Tuning a nanobody against a SpoIIAA-like protein from Aliiroseovarius

The nanobody covers a largely hydrophobic helical face of this SpoIIAA-like target, along with a neighboring loop and some charged residues around the rim. All structures and outcomes here come from computation, and nothing was measured in the lab.

Target sequence: MYTATYFDDQKFLLIRCSAHARFASLTARIAEWVIAIDAPRGRRVLVDLRQLRTIDRPNEGPAEYVQMQRKLLRDYPAASKLALLAPRPEIFVLARIFEQSAQDHVPTEIDVFRNGADALAFLGVAAEDVDDFVRSLGDGRRLD

Starting nanobody: EVQLVESGGGLVQAGGSLRLSCVASGINVSINLLAWYRQPPGNERDWVATIYGGLRIYADSVKGRFTVSRDNAKNTLYLQMNSLEPEDTATYYCWDLDHGIWGQGTLVTVSS

The predicted pose of the binder on its target:
Amino acid sequence: MYTATYFDDQKFLLIRCSAHARFASLTARIAEWVIAIDAPRGRRVLVDLRQLRTIDRPNEGPAEYVQMQRKLLRDYPAASKLALLAPRPEIFVLARIFEQSAQDHVPTEIDVFRNGADALAFLGVAAEDVDDFVRSLGDGRRLD
Amino acid sequence: EVQLVESGGGLVQAGGSLRLSCVASGINVSINLLAWYRQPPGNERDWVATIYGGLRIYADSVKGRFTVSRDNAKNTLYLQMNSLEPEDTATYYCWDLDHGIWGQGTLVTVSS
Repeated sequence: MYTATYFDDQKFLLIRCSAHARFASLTARIAEWVIAIDAPRGRRVLVDLRQLRTIDRPNEGPAEYVQMQRKLLRDYPAASKLALLAPRPEIFVLARIFEQSAQDHVPTEIDVFRNGADALAFLGVAAEDVDDFVRSLGDGRRLD
Repeated sequence: EVQLVESGGGLVQAGGSLRLSCVASGINVSINLLAWYRQPPGNERDWVATIYGGLRIYADSVKGRFTVSRDNAKNTLYLQMNSLEPEDTATYYCWDLDHGIWGQGTLVTVSS
């Protein structure tokens, strides 16, 4: 299960998952939430995968999955930054597949990180702990 | 039973080449997600390369030097390692996402 919270003042979208999330549906979820908020340009996205332990396989074969990801990301707004935080080595490779599926097909700068401080730095945030940073943002609005 | 068996490691001088193999059984390399990882001495396992959906994906540290490929008929994943550097010294593992299974690893040592 994914959750999404948008912090309008900071142009910051936080996506988190439970231990059992369908990673294959992540792109569709992001696209849905991005459209729903009608977000301003320059939005920063953190996909927090720290709790993810197991995932369902996509129903599609590998080639079809990659093509589906590209199609869903086509309308993703320009000048956004998206960081995937995936400390577990197994999840890191899935995050890299997501990042490479999108690379050169969207104007969004996407990267994958094993620690929160590096992910936040990529997003232009000087903080060492994700939970402390998110708490400092105050109330956001839920999109899920 | 799912098994992954790596081979092809050894000692090589800097600038040299090696080809690693990961022979899989109980899974299908064309459908299942298999990836190469490495564990340098005294460090955590790091992702190296994978092939998925027509994508050949590499860690920045090996891009341009390593090539991942597969042979579906032999159910085997390969890693061609060129222009090897001492920093490439590690035990190399094949990993299967669907079952959470690692191979036993093959040691690559690059001497200066």

Numbering runs sequentially along each chain, without an antibody scheme. At the start, the binder's framework and CDRs lie across the target's helix from Pro89 to Gln100. CDR2 also reaches target Pro62, CDR1 and CDR3 meet target Arg57, and framework residues Glu44 and Asp46 pair with target Arg114. Each mutant is made from the best design so far and compared with it.

Y52L+W95H ranks far lower. In the starting design, binder Tyr52 in CDR2 rests on target Pro62 and Ile97, and binder Trp95 in CDR3 lies against target Glu90. The mutant has no reliably predicted binding mode, so there are no new contacts to inspect. Shrinking both aromatics may remove too much surface, but their effects cannot be separated.

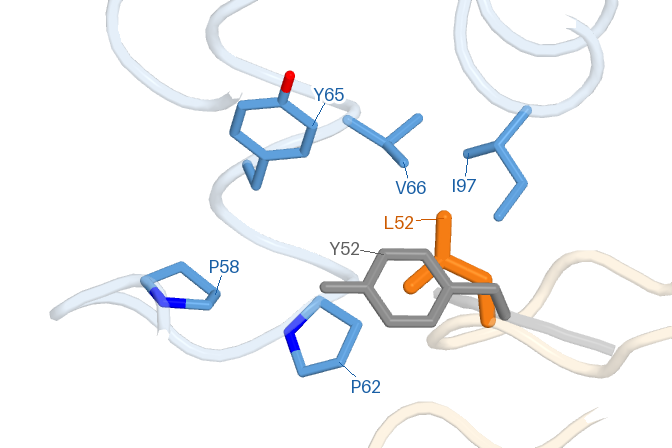
Y52L near target Pro62, Tyr65 and Ile97, with the old side chain gray, the new one orange and target residues blue, as in every close-up. These views use one predicted model apiece and draw its polar contacts as dashes; only those that persist from model to model count as bonds in the text.

L33I+G100Q ranks higher and becomes the best design so far. In CDR1, binder Ile33 touches target Ile97 just as leucine did. In CDR3, the new Gln100 reaches target Glu90, where glycine had no lasting contact. Binder Trp95 and Trp102 pick up target Pro89, and binder Leu97 picks up target Val93, while some contacts from binder Trp47 and CDR2 fade. The interface seems to settle differently, and either change could be responsible.

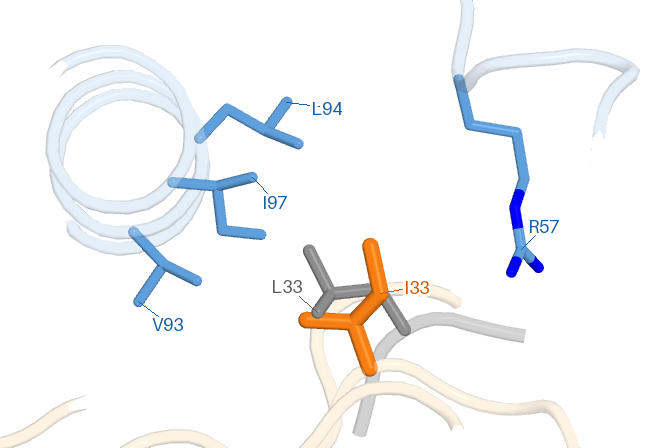
L33I beside target Val93, Leu94 and Ile97.

With Y52W, the design ranks higher again, and the change is kept. Binder Tyr52 was touching target Pro62 and hydrogen bonding to the backbone of target Glu60. Tryptophan gives up that bond but spreads across target Pro58, Gly61, Pro62, Tyr65 and Ile97. The larger ring probably fills the space between loop and helices better, enough to outweigh both the lost bond and binder Gln100 slipping off target Glu90.

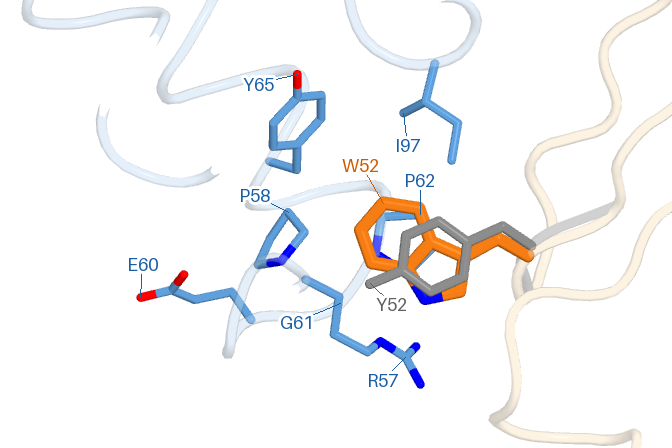
Y52W among target Pro58, Gly61, Pro62, Tyr65 and Ile97.

W95R+L97M drops far lower in the ranking. Binder Arg95 forms a salt bridge with target Glu90 but lacks tryptophan's contact with target Val93. Binder Met97 keeps target Glu90 and Val93 while losing Ile55 and Leu94, and binder Tyr37 also leaves target Val93. The new charge pair apparently cannot repay the lost hydrophobic packing.

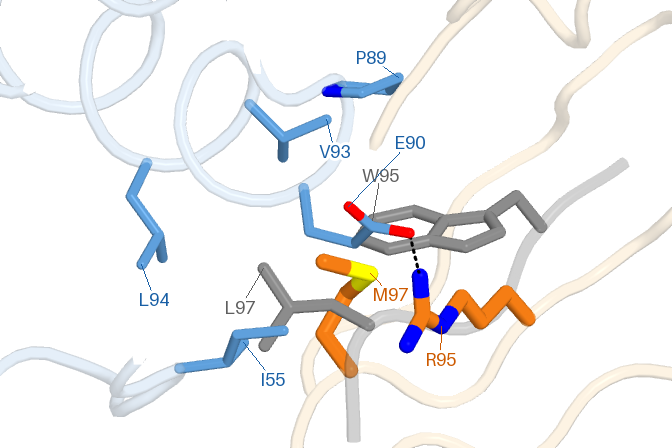
W95R+L97M near target Ile55, Glu90, Val93 and Leu94.

The CDR2 mutant T50I+W52A+Y58L also ranks far lower. Binder Ile50 adds target Arg96 to threonine's contacts with target Val93 and Ile97. However, binder Ala52 retains only target Ile97 from tryptophan's broad footprint, and binder Leu58 loses the backbone hydrogen bond that tyrosine made to target Gln100. Binder Ile31 and Tyr37 lose hydrogen bonds too. Removing the tryptophan is a likely contributor, though this mutant does not isolate it.

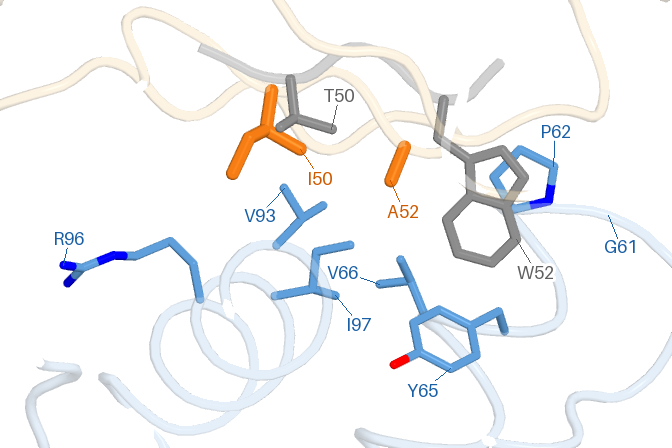
T50I+W52A near target Pro62, Tyr65, Val93, Arg96 and Ile97.

On its own, I33Y ranks far lower. Binder Tyr33 touches target Arg57 and Ile97, the same partners isoleucine has at this stage, so the contacts do not explain the drop. The ring may simply be too bulky here.

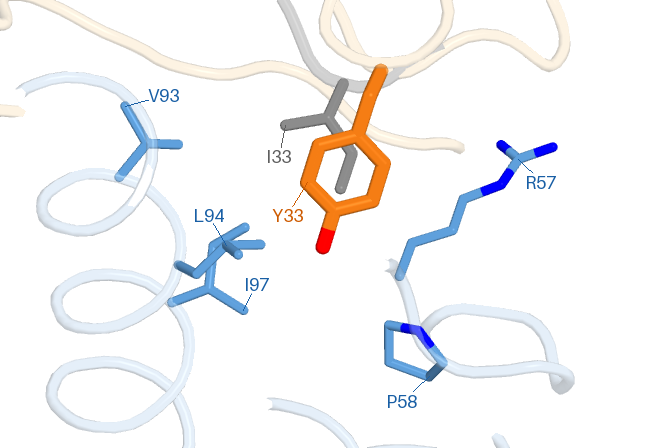
I33Y near target Arg57 and Ile97.

L55I leaves the ranking about where it was and is not kept. Either side chain at this CDR2 position rests on target Pro62, suggesting that the exact branching matters little.

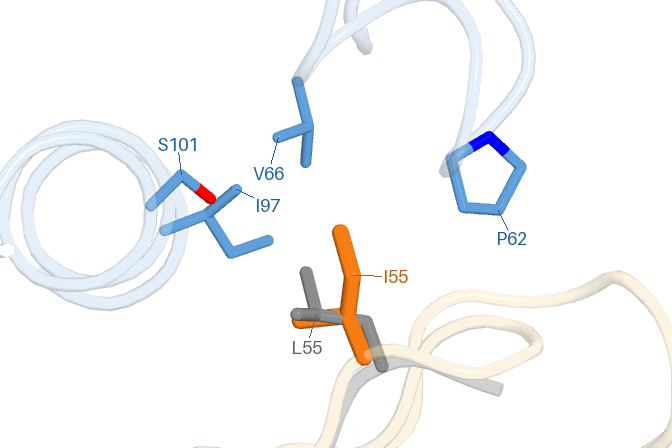
L55I next to target Pro62 and Val66.

D98F ranks higher, giving a new best design so far. Binder Asp98 in CDR3 made a salt bridge with target Arg57. Phenylalanine instead lies along the target loop, touching Ile55, Asp56, Arg57 and Pro58, while binder Ile33 loses contact with that arginine. An exposed salt bridge competes with water, so covering the loop with a ring plausibly offers more.

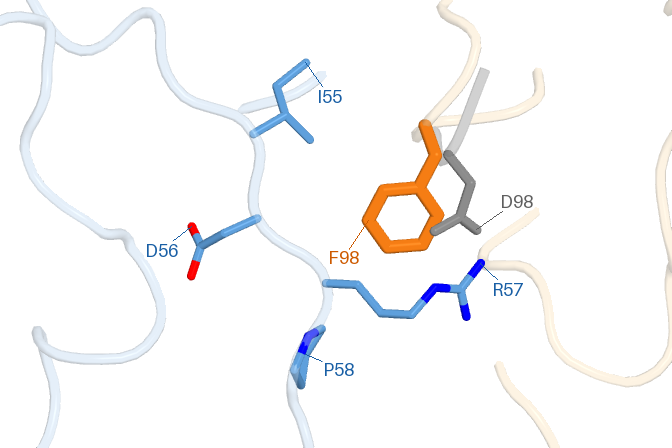
D98F along target Ile55, Asp56, Arg57 and Pro58.

I33E sends the design far lower. Binder Glu33 gains a salt bridge with target Arg57 but abandons isoleucine's contact with target Ile97. A charge beside this hydrophobic helix is probably costly. Together with the tyrosine result, this suggests the position suits a compact aliphatic side chain.

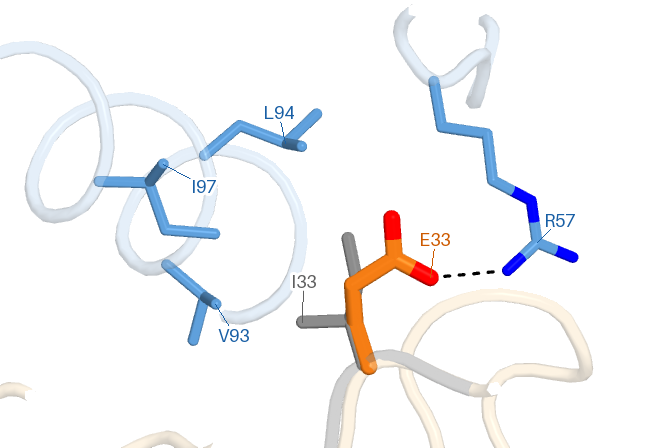
I33E near target Arg57 and Ile97.

R56T+F98Y ranks about level and is set aside. Binder position 56 in CDR2 has no persistent target contact as arginine or threonine. Binder Tyr98 keeps only target Arg57 from phenylalanine's contacts along the loop, yet that narrower footprint carries no evident penalty.

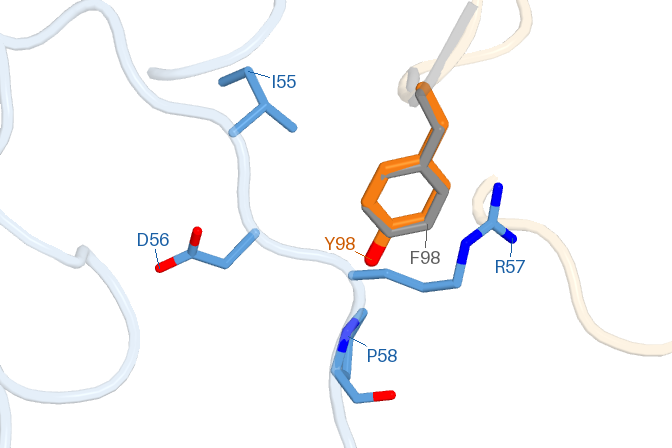
F98Y beside the target loop from Ile55 to Pro58.

R56T+L97I+F98Y ranks higher, and all three changes carry forward. Binder Thr56 still stays clear of the target. Binder Ile97 keeps leucine's contacts with target Glu90, Val93 and Leu94 and adds target Ile55. Binder Tyr98 loses phenylalanine's contact with target Pro58 but covers Ile55, Asp56 and Arg57, and hydrogen bonds to the Asp56 backbone. Only L97I separates this mutant from the previous one, so it makes the difference in this background, perhaps by bridging helix and loop and seating the tyrosine better.

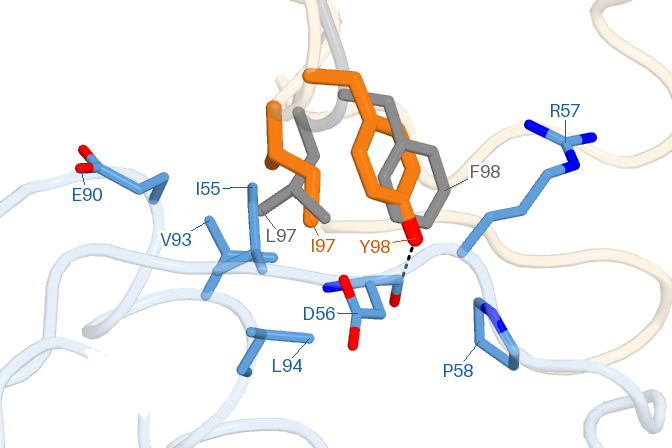
L97I+F98Y near target Ile55, Asp56, Arg57, Glu90, Val93 and Leu94.

N32D makes no real difference to the ranking, so the asparagine stays. This CDR1 position goes from no regular contact to a salt bridge with target Arg57, but binder Tyr98 loses its packing and hydrogen bond with target Asp56. The gain and loss may cancel.

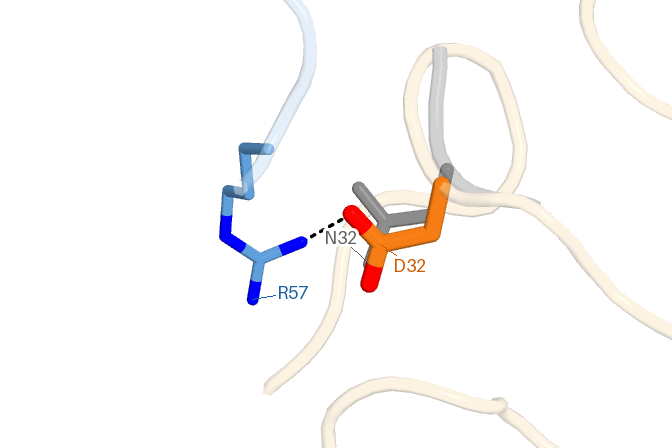
N32D beside target Arg57.

Y98P ranks lower. Binder Pro98 only grazes target Ile55, giving up tyrosine's loop coverage and hydrogen bond. Binder Ile97 also loses target Ile55 and Leu94, although binder Gln100 now reaches target Ile55. Proline is short and constrains the backbone, so it may disturb its neighbor as well as leave the loop uncovered.

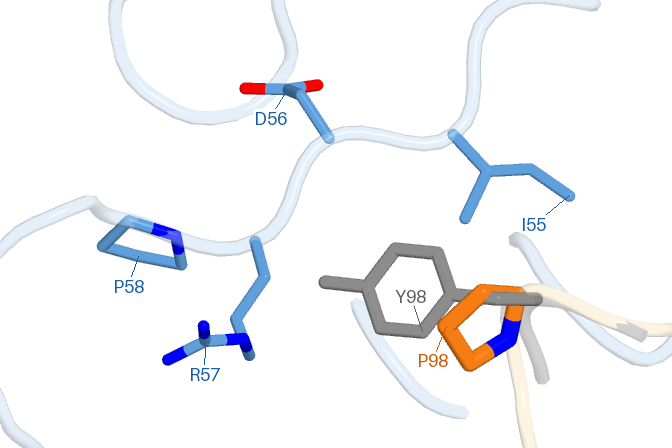
Y98P by target Ile55, Asp56 and Arg57.

W52Y+I97F+Y98D lands far lower. Binder Tyr52 holds only target Pro62 from tryptophan's patch. Binder Phe97 keeps target Glu90 and Leu94 and gains Arg57, but loses Ile55 and Val93. Binder Asp98 trades loop coverage for the old salt bridge with target Arg57, and binder Tyr37 lets go of target Pro89. The drop fits the earlier gains at these positions, but cannot be pinned on one change.

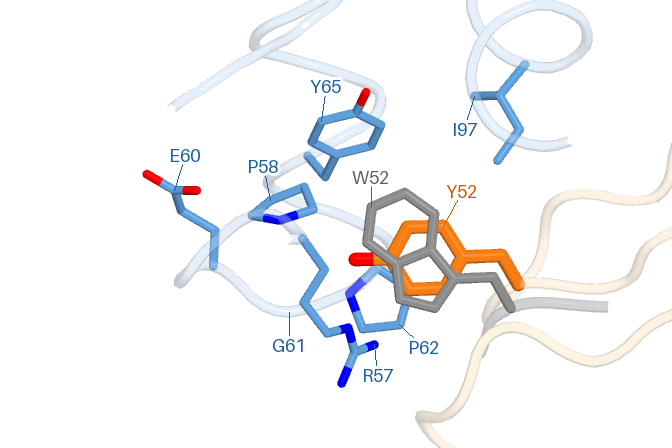
W52Y near target Pro58, Pro62, Tyr65 and Ile97.

For G53D+I57V, the ranking is essentially unchanged, and neither change is kept. In CDR2, binder Asp53 rests on target Pro62, which glycine only brushed. The shorter binder Val57 keeps target Gln100 but loses isoleucine's contacts with target Arg96 and Ile97. These effects may offset each other, or both may be minor.

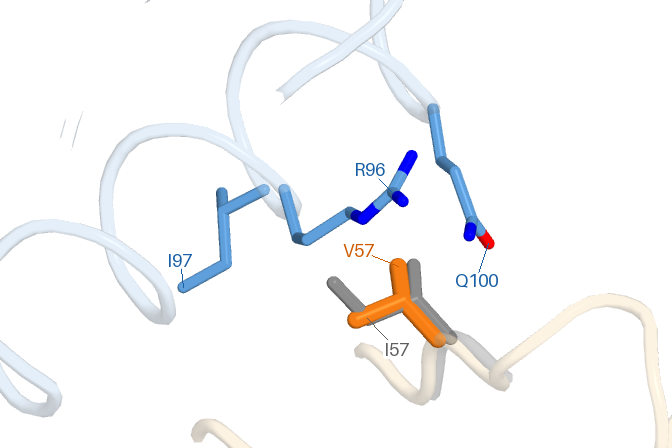
I57V near target Arg96, Ile97 and Gln100.

The best design overall is therefore the one from R56T+L97I+F98Y. It differs from the start by L33I+Y52W+R56T+L97I+D98Y+G100Q, ranks far higher, and has a confidently predicted interface.

Final nanobody: EVQLVESGGGLVQAGGSLRLSCVASGINVSINILAWYRQPPGNERDWVATIWGGLTIYADSVKGRFTVSRDNAKNTLYLQMNSLEPEDTATYYCWDIYHQIWGQGTLVTVSS

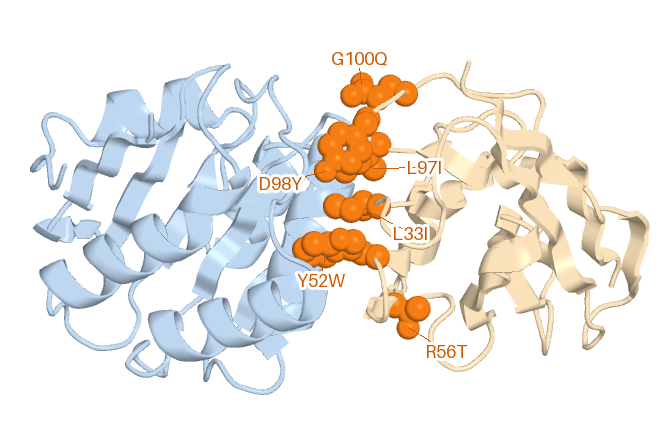
The final complex, with the target pale blue, the binder pale orange and the side chains that differ from the start shown as orange spheres.

For this target, the predictions favor well-fitted hydrophobic coverage. On the binder, that means tryptophan at 52 against target Pro58, Pro62, Tyr65 and Ile97, a compact aliphatic residue at 33, isoleucine at 97 between target Ile55 and Leu94, and phenylalanine or tyrosine at 98 along the target's Arg57 loop. Binder Tyr37, Trp47 and Trp95 cover the target helix in the final model, and binder Glu44 and Asp46 pair with target Arg114, though none was tested alone. Binder positions 55 and 56 appear tolerant of the changes tried. The predictions argue against a ring or an acid at binder position 33, proline at 98, and giving up packing for a salt bridge to target Arg57 or Glu90.